Designing a minibinder against a Terrabacteria reverse transcriptase-like protein

The target is a reverse transcriptase-like protein from the Terrabacteria group: MKPLEVFTSTAFRDRKAGVGIVIRSSGQTVRVVRRPVGAHSRAEAAYRALLHGVWKARGTGARQIRVYSDNPDIVDQLTGRSEVPAELVGLYLQTRAILNAYRWSAVEHLPRERNAEAALAAFEALDQEASEPDLEMDDLDTLPLFSTSSTTR

The starting design is a 65-residue minibinder: MDEEEEEELFEEIEENMKKILIEMLRKRSKRRKGGDEDEQRRELERLLKQLPPYAREFREELFKD

In silico complex, binder last:
Amino acid sequence: MKPLEVFTSTAFRDRKAGVGIVIRSSGQTVRVVRRPVGAHSRAEAAYRALLHGVWKARGTGARQIRVYSDNPDIVDQLTGRSEVPAELVGLYLQTRAILNAYRWSAVEHLPRERNAEAALAAFEALDQEASEPDLEMDDLDTLPLFSTSSTTR
Amino acid sequence: MDEEEEEELFEEIEENMKKILIEMLRKRSKRRKGGDEDEQRRELERLLKQLPPYAREFREELFKD
Repeated sequence: MKPLEVFTSTAFRDRKAGVGIVIRSSGQTVRVVRRPVGAHSRAEAAYRALLHGVWKARGTGARQIRVYSDNPDIVDQLTGRSEVPAELVGLYLQTRAILNAYRWSAVEHLPRERNAEAALAAFEALDQEASEPDLEMDDLDTLPLFSTSSTTR
Repeated sequence: MDEEEEEELFEEIEENMKKILIEMLRKRSKRRKGGDEDEQRRELERLLKQLPPYAREFREELFKD
């Protein structure tokens, strides 16, 4: 059984971000997600994109996943090559916890120029100018341990 | 996914979060202070204070010996 491939990217401007997610099964794109989100930094946006992607992929019934991010810093943190900053620990824990619930998972860096479909989806989401503050990622914000968006001050 | 499977998934995710948090804090403490146990304990206390309040629920597990 082949791992589901999940490609994530972000576009970030002025505390707003576009999340782009492309899910591929056996090399074929089966879903594209374009979601505006609020984020305090590029790193936060990248975590939210990856978190949303691994959660969405679990909802398809997939038990094996390979997730890509074009943010090398969060990949280093998620794979243990660097320490996650305190302000990102909540997103890091949720992401790692979901990945560990897969039978098999991997997190890999993919340079942005090789992540074009997800990057385009992210820019399209940002260009929509997150006109609604309530985004579809609310389901992830309601996970029992980290249920609110007011996590940092 | 049916309701029973979803509840089991959420329970697994919650348990994973606890395990990962504990391992992360212990590993950071050891990395930063090496083999000095007194310094490791002080660093662990400092790291706990930097995290949201829910992390303090695991203080006893973190300092167990």

Every structure and binding effect described here is computed rather than measured.

Do the edits E12D, I20L and M24D hurt or help binding? They are predicted to hurt badly, and the starting design remains the template, the best design so far. In it, binder E12 rests on target A101, I20 on target L93, R96 and A97, and M24 on target V89 and Y92. The mutant has no reliable pose. A charge facing that hydrophobic surface makes M24D a plausible culprit, though no edit is isolated.

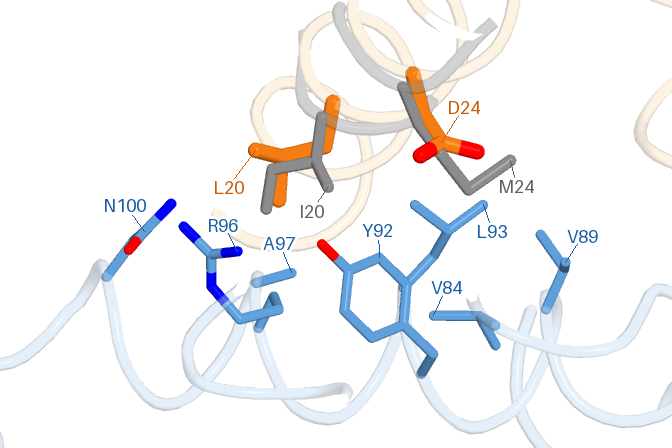
I20L and M24D near target V89, Y92, L93, R96 and A97, with old side chains gray, new ones orange and target residues blue. Throughout, dashed lines are the polar contacts of just the one model drawn; the text follows the consensus of the predictions, so the two can differ.

Does binding go up, go down or stay flat with Y54W and L62F? Predicted binding goes up, and this mutant becomes the template. Y54 only grazes target G90 and L93, and neither new ring makes steady contact. The benefit may be indirect: binder N16, Q50 and L51 gain contacts with target N100, E87 and L93, respectively, although binder M17 leaves target Q94.

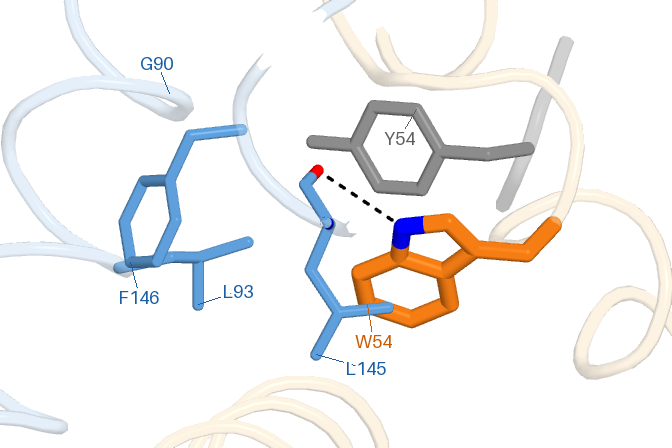
Y54W with target G90, L93, L145 and F146.

Would the L21A, M24L and L51V mutant bind less well than the template? Yes, less well, according to the prediction. A21 still meets target L93, L24 adds target V84 to V89, and V51 trades target V89 for Q94. The pose shifts, costing contacts with target W55, P144 and L145 while creating others. Shortening two leucines may loosen the fit.

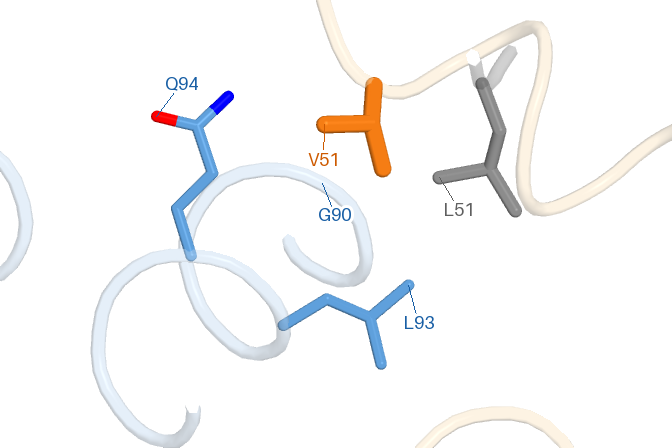
L51V with target G90, L93 and Q94, the old binder overlaid on the new pose.

Do G35M, E43Y and K64N give the target a stronger partner? No, a weaker one is predicted. Binder positions 35 and 64 make no steady contact before or after. E43Y removes a negative charge near target E83, which sounds useful, but the tyrosine hardly reaches that residue. Binder Q50 and L51 also let go of target E87 and L93, which may outweigh any relief.

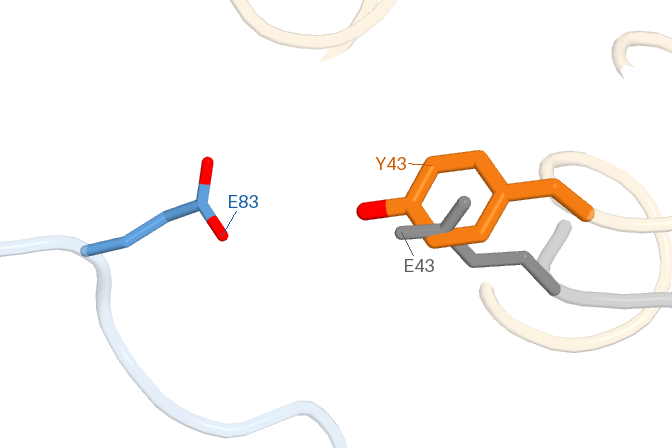
E43Y with target E83.

Would the E11A, K27Q and P53V mutant bind the target better or worse than the template? It is predicted to bind better, and all three edits join the template. None of these positions steadily touches the target in either design, so direct contacts do not explain the gain. The binder does settle differently, bringing I20 and M24 onto target Y92 and W54 onto target V89, while giving up packing on target P144, A101 and A97 elsewhere.

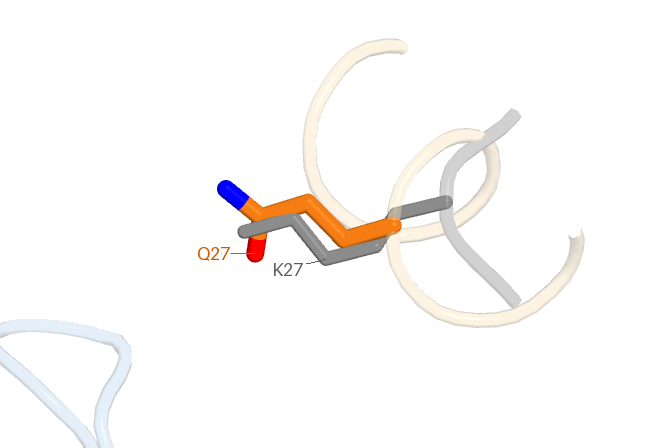
K27Q, with no target residue near enough to draw.

Do L21E, R32K and W54I help or hurt? They hurt predicted binding severely, leaving no dependable pose. In the template, L21 lies against target L93 and R32 forms a salt bridge with target E83. W54 covers target V89, G90 and L93, and its backbone hydrogen-bonds to target Q94. Adding a charge beside this nonpolar patch while removing the broad ring probably suits it poorly.

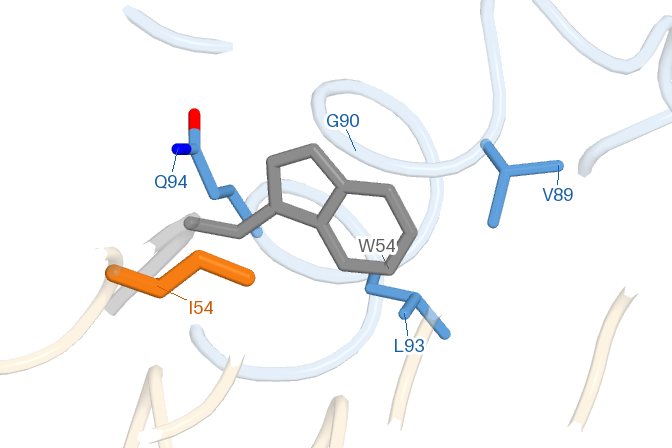
W54I with target V89, G90, L93 and Q94, the mutant overlaid on the earlier pose.

Which way does binding move with E12I, M17I and W54N? Far down, as modelled. I12 packs more closely on target A101, but I17 exchanges target L93 and Q94 for A97, and N54 keeps none of the tryptophan's contacts. In the shifted pose, binder R32 and E61 lose their bonds to target E83 and H52. A small polar asparagine seems a poor substitute for tryptophan, though the other edits may contribute.

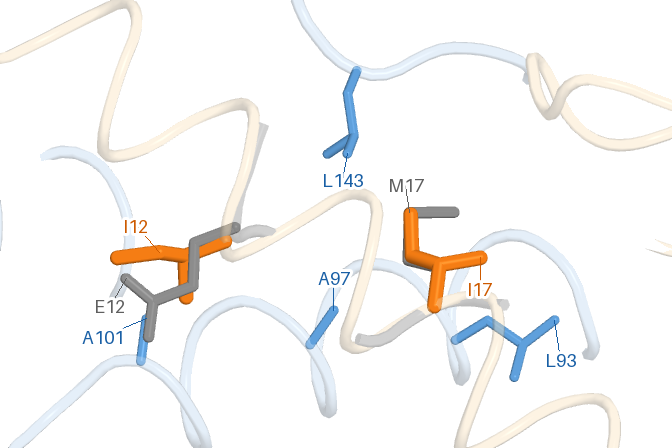
M17I and E12I with target L93, A97, A101 and L143, the old binder overlaid on the new pose.

Would the W54M and E61W mutant bind less well than the template? Yes, it is expected to bind much less well. M54 is still hydrophobic but reaches only target L93. Binder E61 has a salt bridge to target R35 and a hydrogen bond to target H52, whereas W61 lies on target W55 and L143 in a shifted pose. The new packing apparently cannot repay the combined losses.

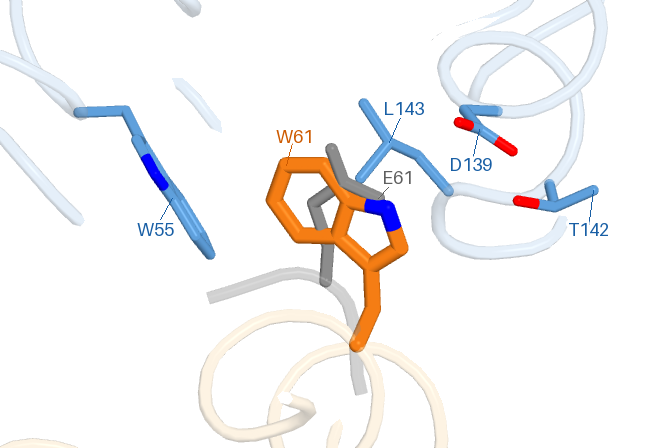
E61W with target W55, D139, T142 and L143, the old binder overlaid on the new pose.

Do M24L, R28V and Q50L make a stronger partner? No, the prediction is a weaker one. Binder M24 spans target V84, V89 and Y92, while L24 only brushes Y92. Valine's side chain cannot replace the hydrogen bond from R28 to the backbone of target V84, and position 50 has no steady contact either way. A looser hold around this target loop is the likely cost.

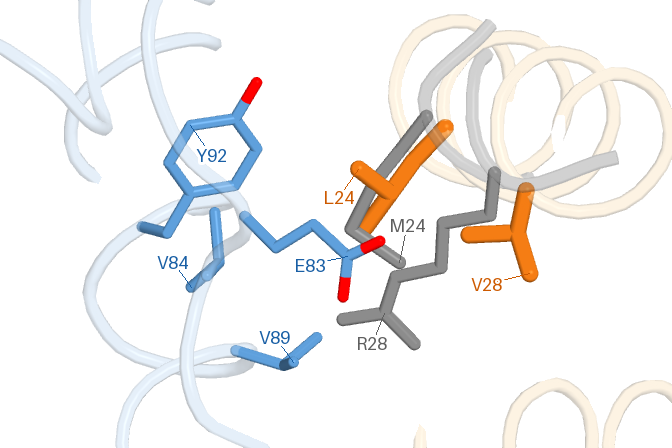
M24L and R28V with target E83, V84, V89 and Y92.

Does the E12M, R28K and R31Q mutant bind better or worse than the template? Neither; it is predicted to be about the same, and the template stays. M12 skims target A101 as E12 does, and Q31 loses only a faint contact with target E83. K28 gives up the hydrogen bond to target V84 but leans on E83, suggesting that this particular bond is dispensable.

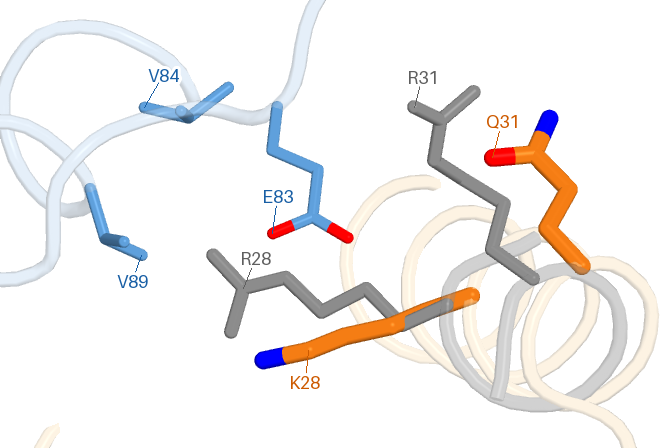
R28K and R31Q with target E83, V84 and V89.

Do I13E, R32W and F58I hurt or help? They hurt greatly in the prediction, and no trustworthy pose emerges. In the template, I13 lightly touches target W55 and A97, R32 pairs with target E83, and F58 sits against target W55, Q94 and I98. The mutant puts a charge by nonpolar residues, removes a salt bridge and loses a ring, so the blame cannot be assigned.

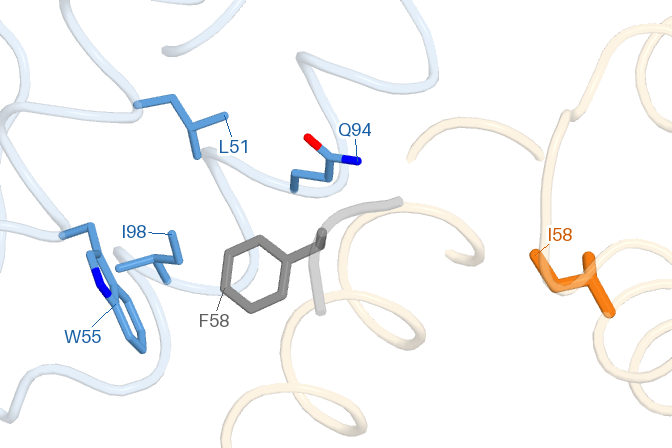
F58I with target L51, W55, Q94 and I98, the mutant overlaid on the earlier pose.

Is binding up, down or flat with E12M, I20A and L25V? Computed binding is up, and this mutant becomes the template. M12 now packs on target A101, while position 25 stays off the interface. I20 contacts target Y92, L93, R96 and A97, yet A20 merely grazes L93 and R96, so bulk there appears unnecessary. E12M also occurs in an earlier neutral mutant and cannot simply take the credit.

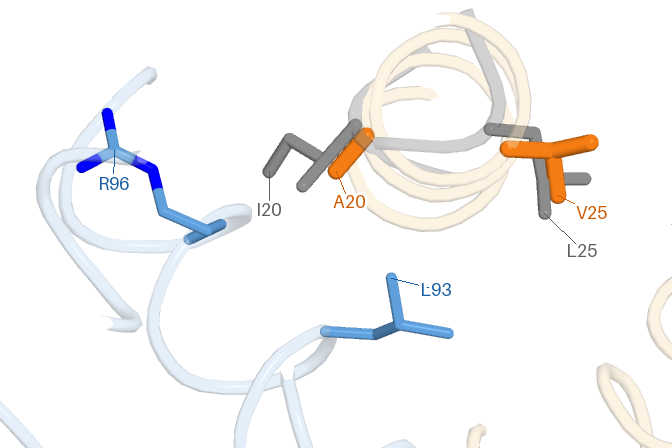
I20A and L25V with target L93 and R96, the old binder overlaid on the new pose.

Would the L9A and R28H mutant bind less well? No, about as well by prediction, so the template is unchanged. A9 loses the leucine's contact with target W55. H28 lacks the arginine's salt bridge to target E83 but still packs there and hydrogen-bonds to the backbone of target V84. New contacts from binder I13 to target A97 and I98 may compensate.

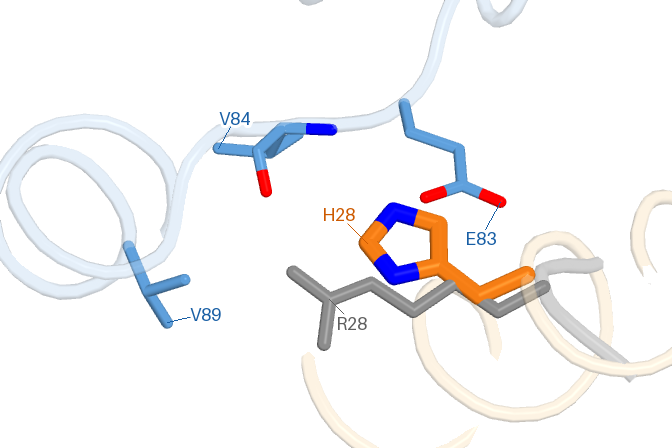
R28H with target E83, V84 and V89.

Do E23D, D38E and F58V give the target a stronger partner? No, an equivalent one is predicted, and the edits are not kept. Both acidic swaps lie off the interface. V58 retains target Q94 but loses the ring's contacts with target W55 and I98, while binder E57 gains a hydrogen bond to Q94. The ring therefore seems replaceable.

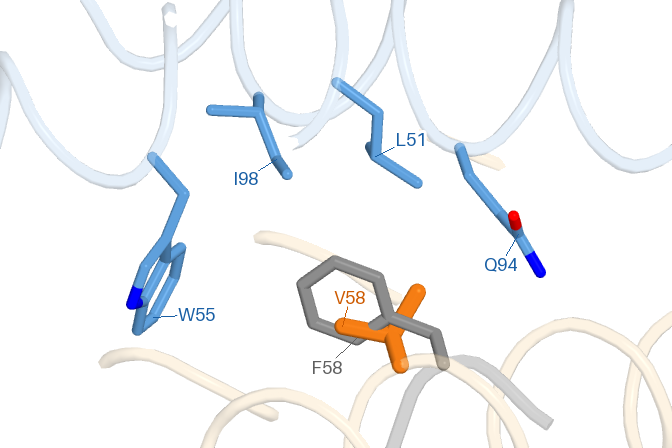
F58V with target L51, W55, Q94 and I98.

Would the E3R, M24L and F58V mutant bind better or worse? Neither; modelled binding is about level, and the template holds. Position 3 makes no steady contact, and F58V repeats the same trade. Here L24 keeps the methionine's contacts with target V84, V89 and Y92, so the earlier setbacks involving M24L may reflect its companion edits or a different template.

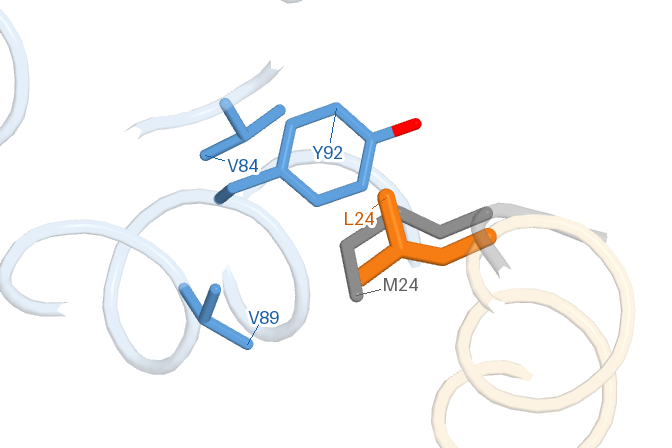
M24L with target V84, V89 and Y92.

Do N16L, R31S and W54S help or hurt? They are predicted to hurt sharply, and the mutant cannot be placed reliably. In the template, N16 and R31 hydrogen-bond to the backbones of target A97 and G80. Leucine's side chain cannot make such a bond, and serine is probably too short to replace either the arginine or the tryptophan lying across target V89, G90 and L93.

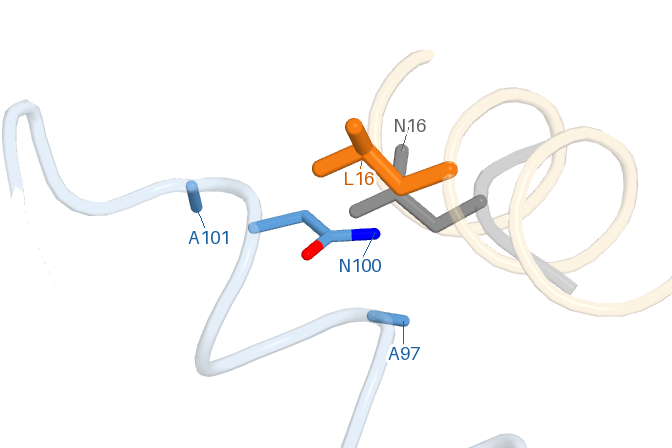
N16L with target A97, N100 and A101.

The best design overall carries E11A, E12M, I20A, L25V, K27Q, P53V, Y54W and L62F. It has a confidently modelled interface and is predicted to bind far better than the start.

Its sequence is: MDEEEEEELFAMIEENMKKALIEMVRQRSKRRKGGDEDEQRRELERLLKQLPVWAREFREEFFKD

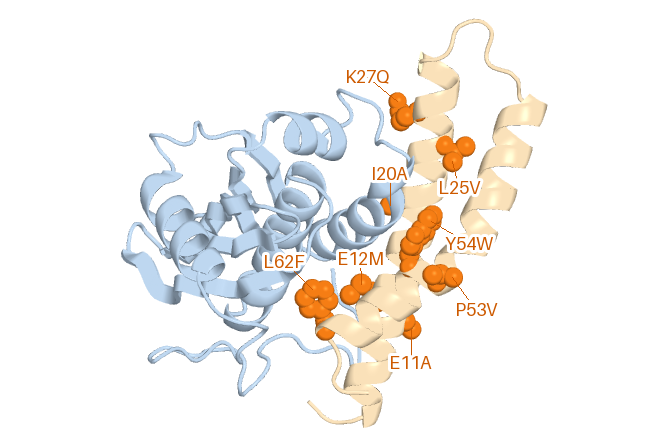
The final complex, with the target pale blue, the binder pale orange and side chains that differ from the start as orange spheres.

Against this target, the predictions favor hydrophobic cover along the helix from V89 to A101, supplied by binder M12, M17, L21, W54 and methionine or, in the final setting, leucine at 24. Every mutant that replaces W54 fares far worse, although each carries other edits too. Binder I13, F58, F62 and F63 gather around target W55. Smaller nonpolar side chains appear acceptable at binder positions 9, 20 and 58.

Around that core, the predictions favor polar anchors: binder N16 at the backbone of target A97, binder E61 at target R35 and H52, and binder R32 at target E83, supported by arginine, lysine or histidine at 28. They disfavor combinations that put acidic residues at binder positions 13, 21 or 24, shrink W54, or pull position 28 away from the target's E83 and V84 loop.